# Designing a minibinder for McrC, change by change

The target is McrC, the specificity protein of a 5-methylcytosine restriction system from Streptosporangium amethystogenes, or possibly one domain of it. The binder is a 78-residue miniprotein.

Target sequence: MDDGTAVRVNGLLVEMWRVFEDFVTSALAEAFRPHGGRSELQDRRHHLDHGRRVLLKPDLVRYVLDSGGKEVPAAVVDSKYKISANSADLYQMLAYCTALGLDRGHLVYAEGSAEPYRHLVHGAAIGITQHAIDLTLPPARLPSTVERVAGSILRNDEGR

Starting binder: MRIKIDDDLSADVRIRGDKLEIIFYDENGNELETLILNKLEALLVMSSPSIRQNKKFSKIWKKIGPTVEEKLEELLRR

Structure prediction before any mutation:
């Protein structure tokens, strides 16, 4: 039964998840820029484990300077070209937050409610927030949508 | 209208409803792949660095790009 999802099998395919990731990370990095810090896209410098065997691949990590002038992670963002989170997305983000020493992380989906949804992880004191940059909206709505998501990430739930 | 990309590949670019549809065909006219994009998705594809810089897609976009842009402009006016 065809569920409305096309399967792409050859080298001619456009991988929409890659297109979405490119857009989200670039748009958020640009929106973050006036607020200081530095965004690292497709950050490949971190591992889950001390033995450095399990590479982490967060789509965007924002860095700020601590009191000693050292760059430290301030935000971690991952994008998912789908409507909603599954448990694997949440487990992956939990791993990112834990390895980066962050108490919050952000998942950005291609469709869904404009209202962010936050998961409070049991036993870890970590909040994982779901956002949507909804690709079904009129194109004129895209800049304000990006600004709203970026603002929410920067405030880290302050505006709730 | 079918656009020839090379000896083994052609495409048709059309608007269907509120979406952009790109259908790829082999040399015998058999349908290989269909890409269906809403307005925002089409805009993101056209502006994506990953797509623009991919050498495999470079030949394809040289052939279909003007038609895709024309159809997308029409779709955005609706």
């Amino acid at each position: 039964m065809d569920d409305g999802t096309a399967v792409r099998v050859n080298g001619l395919l456009v991988e929409m998840w890659r297109v979405f990731e490119d857009f989200v990370t670039s748009a958020l990095a640009e929106a973050f820029r006036p607020h200081g810090g530095r965004s690292e896209l497709q950050d490949r410098r971190h591992h889950l484990d001390h033995g450095r065997r399990v590479l982490l691949k967060p789509d965007l990590v924002r860095y700020v300077l601590d009191s000693g002038g050292k760059e430290v992670p301030a935000a971690v963002v991952d994008s998912k070209y789908k409507i909603s989170a599954n448990s694997a997305d949440l487990y992956q983000m939990l791993a990112y937050c834990t390895a980066l020493g962050l108490d919050r992380g952000h998942l950005v989906y291609a469709e869904g409610s404009a209202e962010p949804y936050r998961h409070l992880v049991h036993g870890a004191a970590i909040g994982i927030t779901q956002h949507a940059i909804d690709l079904t909206l009129p194109p004129a709505r895209l800049p304000s949508t990006v600004e709203r998501v970026a603002g929410s990430i920067l405030r880290n739930d302050e505006g709730r | 209208m079918r656009i020839k990309i090379d000896d083994d590949l052609s495409a048709d670019v059309r608007i269907r409803g509120d979406k952009l549809e790109i259908i790829f065909y082999d040399e015998n006219g058999n349908e290989l792949e269909t890409l269906i994009l809403n307005k925002l998705e089409a805009l993101l594809v056209m502006s994506s660095p990953s797509i623009r810089q991919n050498k495999k897609f470079s030949k394809i976009w040289k052939k279909i790009g003007p038609t895709v842009e024309e159809k997308l402009e029409e779709l955005l006016r609706r």

The site on McrC includes a loop from Gly11 to Val14, a helical face carrying Met16, Val19, Asp22 and Phe23, and nearby Tyr81, Leu135 and Pro139. Every structure and every effect on binding here is computed from a model of the interface, not measured. Each variant is built on the running best and compared with it.

## Leu40 to Phe, Ser58 to Arg

Consider phenylalanine in place of Leu40 and arginine in place of Ser58. The leucine, in the binder's first helix, rests against the target's Leu135, Pro139 and Leu142; the serine makes no steady contact. Does binding rise, fall or hold?

It is predicted to fall sharply, and no reliable bound structure emerges. The ring may be too bulky here, though the arginine could also contribute.

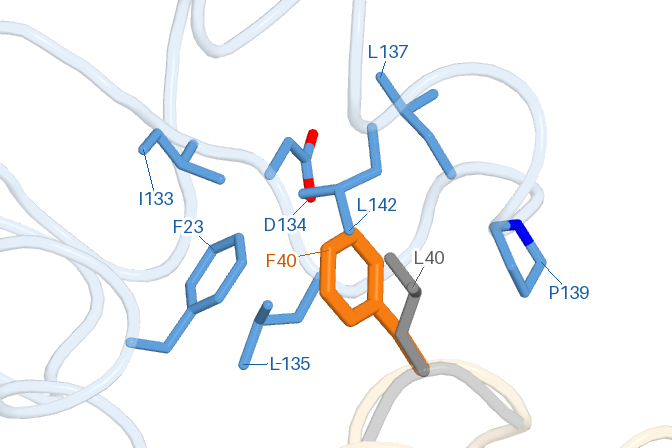
Phenylalanine in place of Leu40 near the target's Leu135, Pro139 and Leu142, with the old side chain gray, the new one orange and target residues blue. The close-ups each come from a single predicted structure, whose polar contacts are dashed; the text goes by what most predictions agree on, which may be fewer bonds.

## Glu33 to Trp, Lys56 to Asn

How would you rate tryptophan in place of Glu33, with asparagine in place of Lys56? The glutamate, on the binder's fourth strand, touches the target's Leu13, while the lysine has no consistent partner.

Harmful, the prediction says. The binder's placement becomes uncertain. Tryptophan might crowd the target's loop, but the two changes cannot be separated.

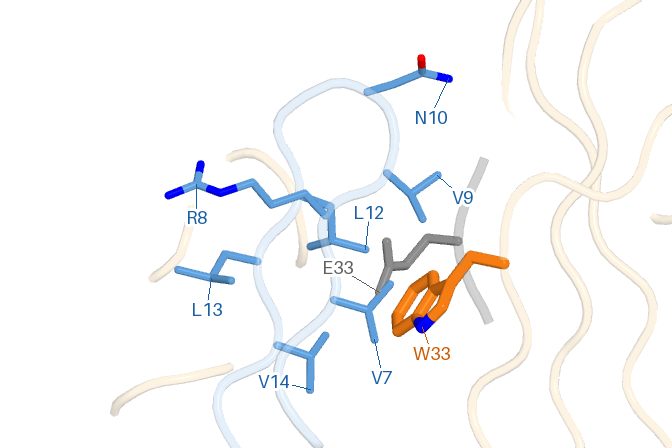
Tryptophan in place of Glu33, beside the target's Leu12, Leu13 and Val14.

## Leu40 to Tyr, Ser50 to Lys

Suppose someone claims that tyrosine in place of Leu40, plus lysine in place of Ser50, makes a better binder. Leu40 meets the target's Leu135, Pro139 and Leu142; Ser50 touches its Arg18 and hydrogen-bonds to its Asp22. Do you agree?

Disagree: predicted binding is far worse, with no dependable arrangement of the two proteins. Either a bulky ring at 40 or losing the serine hydroxyl could be responsible.

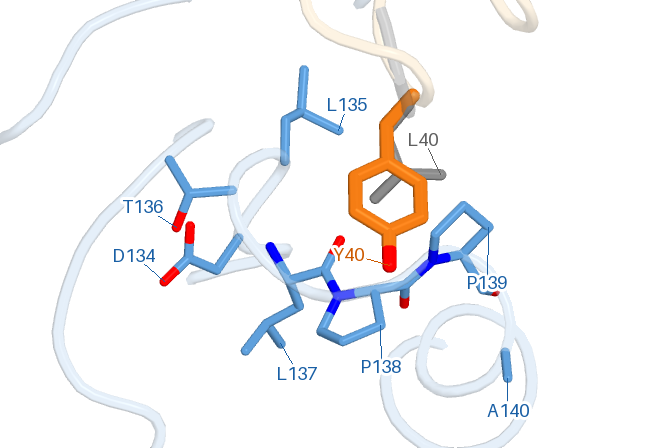
Tyrosine in place of Leu40, overlaid on the earlier pose near the target's Leu135 and Pro139.

## Lys39 to Asn, Glu41 to Leu

The binder's Lys39 leans on the target's Pro139, and Glu41 touches the target's Met16 and Leu135 while hydrogen-bonding to its Tyr81. With asparagine in place of Lys39 and leucine in place of Glu41, does binding go down?

Yes, it is predicted to drop steeply, leaving no trustworthy complex. Leucine cannot hydrogen-bond to the tyrosine, which may matter, although the asparagine is not cleared.

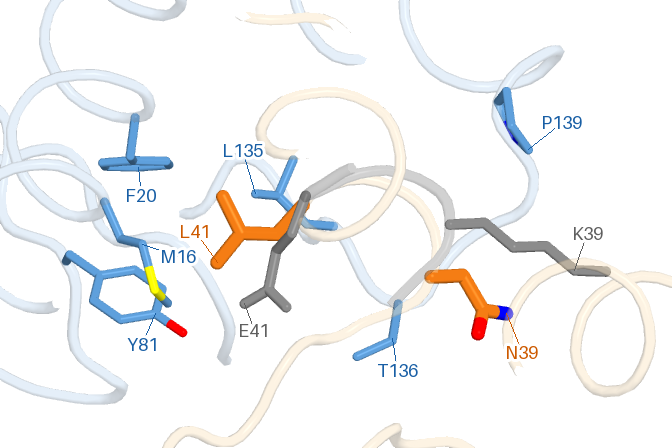
Leucine in place of Glu41 and asparagine in place of Lys39, with the target's Met16, Tyr81 and Pro139.

## Leu35 to Gln

Leu35, on the binder's fourth strand, lies against the target's Val14. With glutamine in place of Leu35, would binding suffer?

No, predicted binding improves greatly, and this variant becomes the running best. Gln35 touches the target's Leu13 and Val14 and hydrogen-bonds to the Val14 backbone, while the binder's Leu32 picks up the target's Leu12. Even a greasy loop has polar backbone atoms, and glutamine probably helps by satisfying one while still packing.

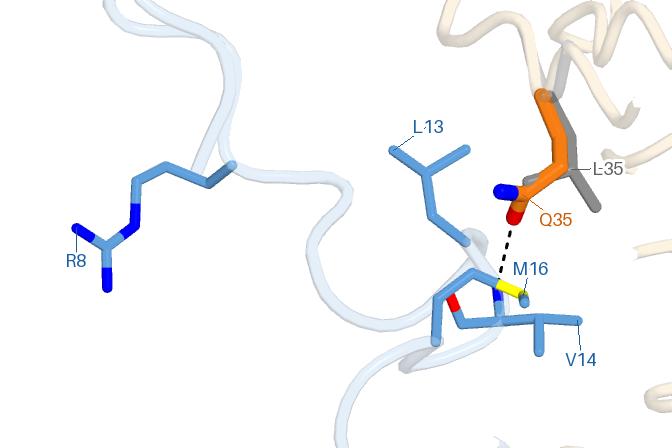
Glutamine in place of Leu35, next to the target's Leu13 and Val14.

## Glu41 to Arg

Would arginine in place of Glu41, the residue that meets the target's Met16, Tyr81 and Leu135, be a gain or a loss?

A large predicted loss. Arg41 still hydrogen-bonds to Tyr81 and adds a salt bridge to the target's Glu111, and the binder's Asp8 pairs with the target's Arg8. But the Met16 contact goes, along with Gln35's backbone bond and packing on the target's Leu12. The longer, positive side chain seems to shift the binder at a cost the salt bridges cannot repay.

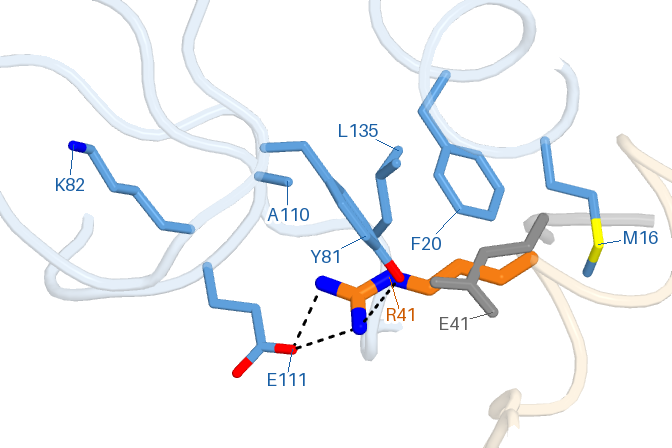
Arginine in place of Glu41, among the target's Met16, Tyr81, Glu111 and Leu135.

## Leu40 to Ala, Leu76 to Arg

Consider alanine in place of Leu40 and arginine in place of Leu76. Leu40 contacts the target's Leu135, Pro139 and Leu142, whereas Leu76 only grazes Pro139. Is binding raised, lowered or preserved?

Raised, by prediction, and both changes carry forward. Ala40 touches only Leu135, Arg76 has no steady target contact, and the binder's Ser50 leaves the target's Arg18. These thinner contacts don't explain the gain. A small residue may let the helix settle better, but neither change is tested alone.

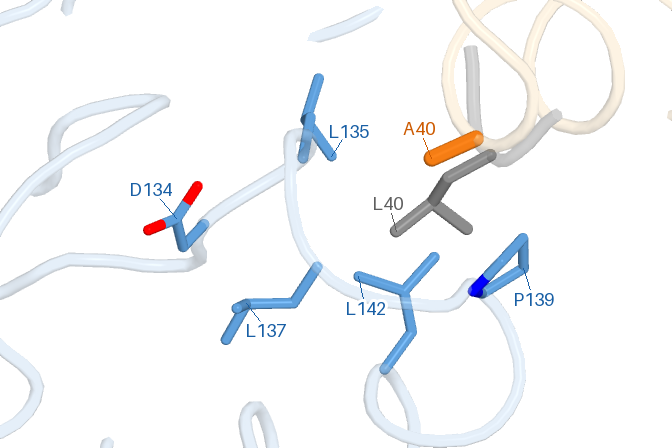
Alanine in place of Leu40, facing the target's Leu135, Pro139 and Leu142.

## Glu33 to Tyr

Glu33 sits against the target's Leu13. How does tyrosine in place of Glu33 rate?

Very harmful, according to the model. Tyr33 still reaches Leu13, but the binder's Leu9 and Leu32 lose the target's Leu12, and Gln35 loses its backbone bond. As suspected with tryptophan, a large ring appears to disturb the fit along this loop.

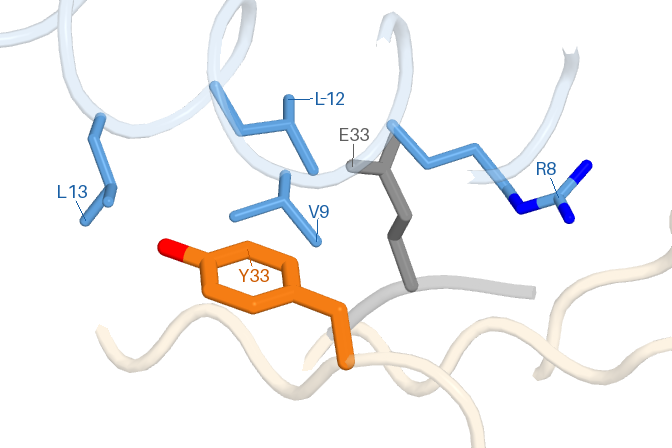
Tyrosine in place of Glu33, near the target's Leu12 and Leu13.

## Leu44 to Ile, Phe57 to Leu

Leu44 contacts the target's Phe23 and Leu135, and Phe57, in the binder's third helix, spans the target's Gly11 through Val14. Would you agree that isoleucine in place of Leu44, with leucine in place of Phe57, beats the running best?

Agree: it is predicted to bind better, so both changes stay. Ile44 adds the target's Met16 and Val19 to its partners. Leu57 touches only Leu12, which the binder's Ile60 now also reaches, and the binder's Pro49 meets the target's Asp22. Reshaped hydrophobic packing is a plausible cause, with the credit undivided.

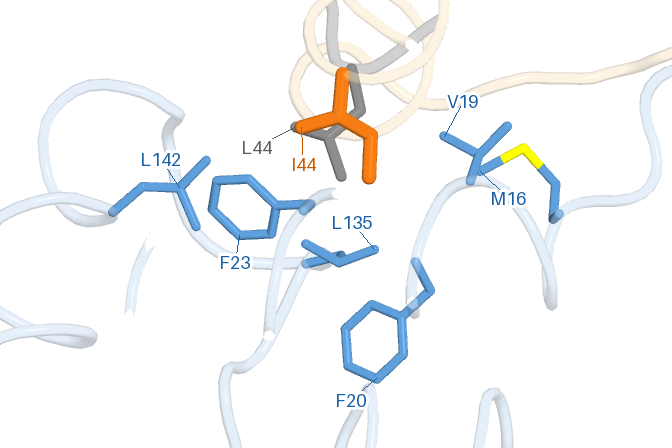
Isoleucine in place of Leu44, with the target's Met16, Val19, Phe23 and Leu135.

## Leu9 to Phe, Glu33 to Asn

The binder's Leu9 and Glu33 both touch the target's Leu12, and Glu33 also meets Leu13. If we put phenylalanine in place of Leu9 and asparagine in place of Glu33, does binding go down?

No, predicted binding holds about steady, and the running best stands. Phe9 contacts the target's Arg8 and Leu12, Asn33 its Val9 and Leu13, and the binder's Lys56 bonds to the Arg8 backbone. Position 33 apparently need not be charged.

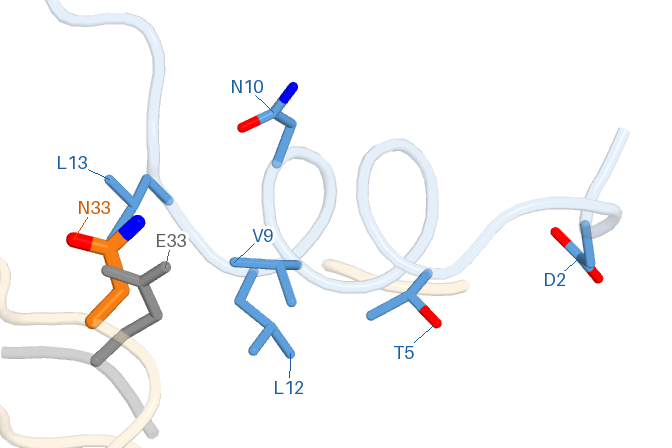
Asparagine in place of Glu33, alongside the target's Val9, Leu12 and Leu13.

## Glu41 to Arg, Ser50 to Asp

Glu41 and Ser50 hydrogen-bond to the target's Tyr81 and Asp22, respectively. Would binding suffer with arginine in place of Glu41 and aspartate in place of Ser50?

Yes, badly, in the prediction, which finds no convincing docking. Arg41 has already fared poorly alone. Aspartate might also repel Asp22, but its share is unknown.

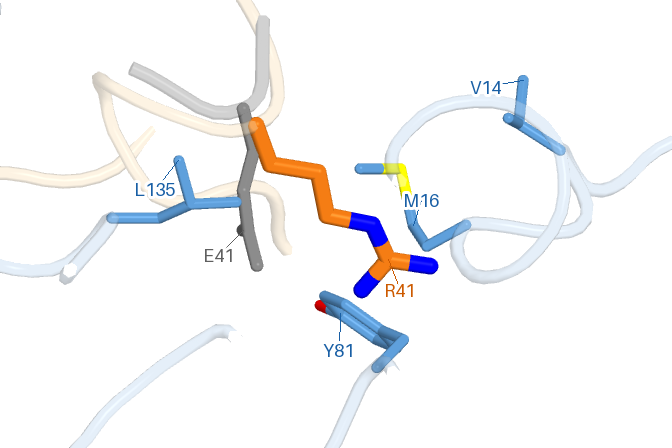
Arginine in place of Glu41, overlaid on the earlier pose near the target's Met16, Tyr81 and Leu135.

## Ser50 to Lys, Leu57 to Phe

Ser50 holds the target's Asp22 through both backbone and side chain, and Leu57 touches the target's Leu12. Would lysine in place of Ser50, with phenylalanine in place of Leu57, be a gain or a loss?

A heavy computed loss. Lys50 forms a salt bridge with Asp22, but the hydrogen bonds to it from positions 48 and 50 disappear. Phe57 meets the target's Leu13, while the binder's Lys56 and Ile60 lose contacts with Asn10 and Leu12. Asp22 may prefer short hydrogen bonds to a flexible charge, though either change could be at fault.

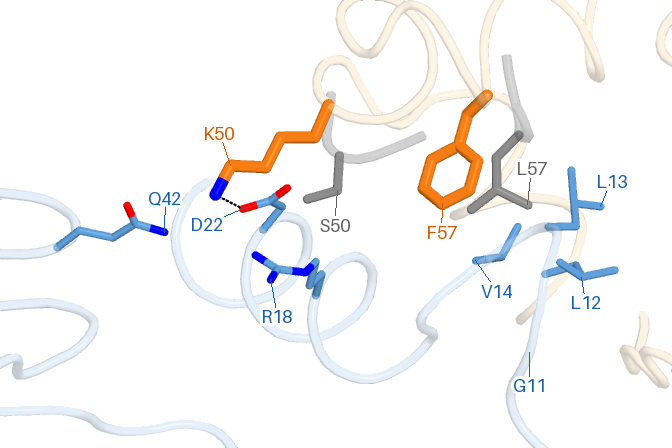
Phenylalanine in place of Leu57 and lysine in place of Ser50, with the target's Leu12, Leu13 and Asp22.

## Ala40 to Gln, Glu41 to Asp

Consider glutamine in place of Ala40 and aspartate in place of Glu41. Both original residues touch the target's Leu135, and Glu41 also reaches its Met16 and Tyr81. Does binding rise, fall or hold?

It is expected to fall a long way, and the bound position is unresolved. Aspartate keeps the charge but may be too short for Tyr81, while glutamine may fit poorly on a hydrophobic patch.

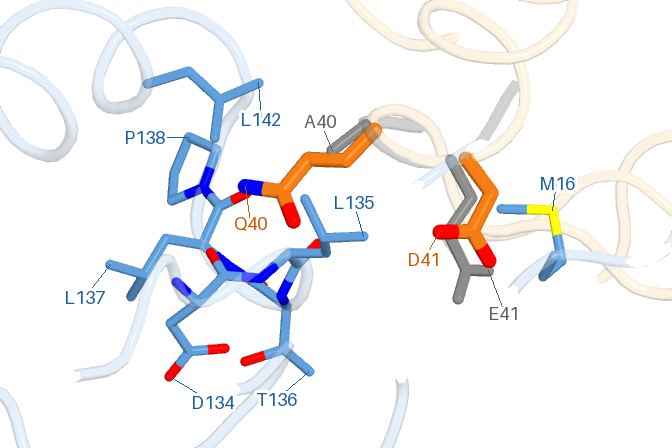
Aspartate in place of Glu41 and glutamine in place of Ala40, overlaid on the earlier pose near the target's Met16 and Leu135.

## Leu37 to Arg

Leu37, on the binder's fourth strand, rests on the target's Met16. How would you rate arginine in place of Leu37?

Strongly harmful, as modelled. Arg37 keeps Met16 and bonds to the target's Val14 backbone, but Gln35 loses its own bond there, and the binder's Lys56 and Ile60 lose Asn10 and Leu12. Arginine seems to compete with the glutamine and unsettle the fit.

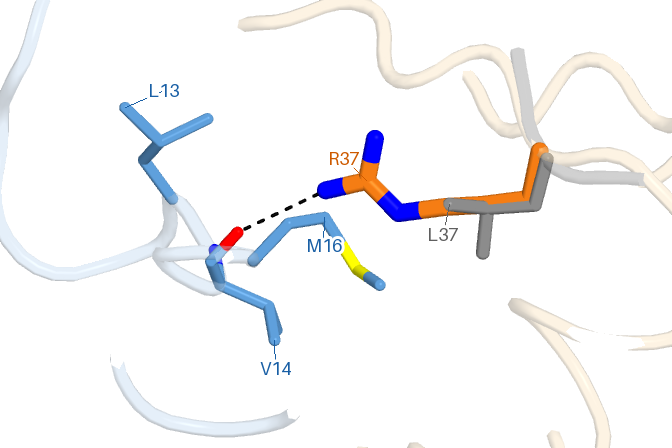
Arginine in place of Leu37, beside the target's Val14 and Met16.

## Glu41 to Phe

The claim this time is that phenylalanine in place of Glu41, which contacts the target's Met16, Tyr81 and Leu135, improves on the running best. Do you agree?

Disagree; it is predicted to bind far worse, with no credible complex. A ring cannot replace the hydrogen bond. Since arginine keeps that bond and also fares badly, glutamate's length and charge probably matter too.

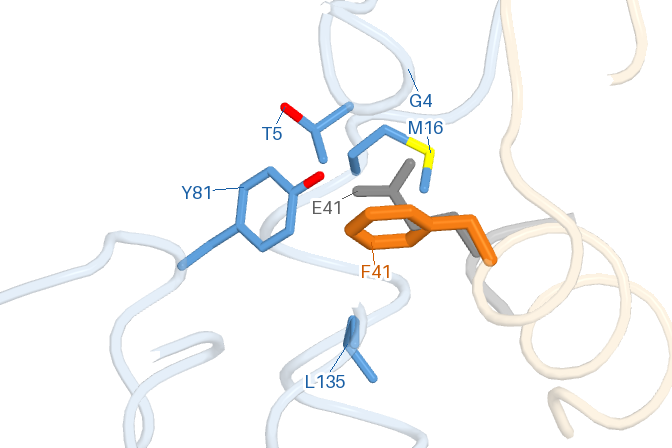
Phenylalanine in place of Glu41, near the target's Met16, Tyr81 and Leu135.

## Leu37 to Val

With valine in place of Leu37, which lies on the target's Met16, does binding go down?

No, the prediction is essentially level, and the running best is unchanged. Val37 only brushes Met16, suggesting that close packing here matters less than leaving the neighbours undisturbed.

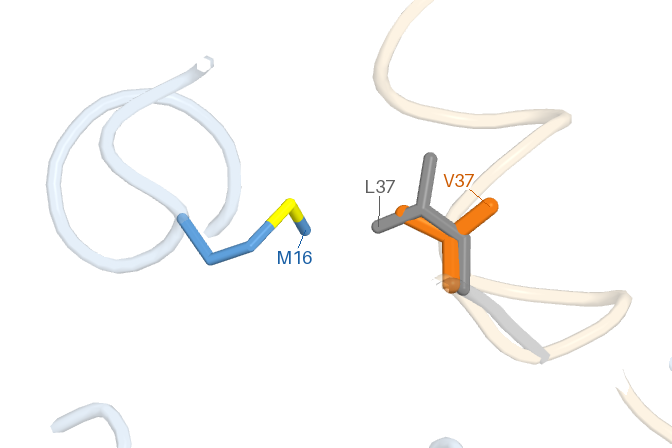
Valine in place of Leu37, next to the target's Met16.

## The final design

The overall best carries Gln35, Ala40, Ile44, Leu57 and Arg76. It is predicted to bind far better than the start, with a confidently modelled interface.

Final binder: MRIKIDDDLSADVRIRGDKLEIIFYDENGNELETQILNKAEALIVMSSPSIRQNKKLSKIWKKIGPTVEEKLEELRRR

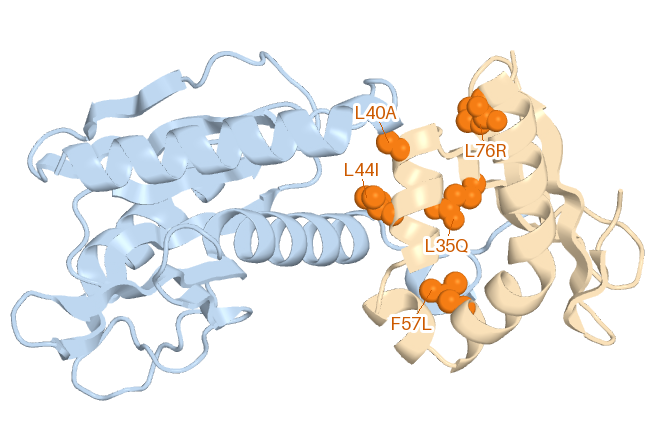
The final complex, with the target pale blue, the binder pale orange and the side chains that differ from the start as orange spheres.

## What McrC wants from a binder

The predictions favor hydrophobic packing anchored by a few well-placed hydrogen bonds. The clearest preferences are glutamine at binder position 35, bonding to the target's Val14 backbone, and glutamate at 41, bonding to its Tyr81. Serines at 48 and 50 hold the target's Asp22, although position 50 is only ever changed alongside another.

Around these anchors, the favored design has isoleucine at 44 against the target's Met16, Val19, Phe23 and Leu135, leucine at 57 on its Leu12, and a small alanine at 40. All three arrive in paired changes, so their individual worth is uncertain. Position 37 accepts leucine or valine, and 33 a modest polar residue.

The predictions argue against arginine at 37, any tested replacement for Glu41, large rings at 33 and, more tentatively, rings at 40 or charges at 50. On this surface, a new salt bridge is no sign of better predicted binding when existing hydrogen bonds and packing are lost with it.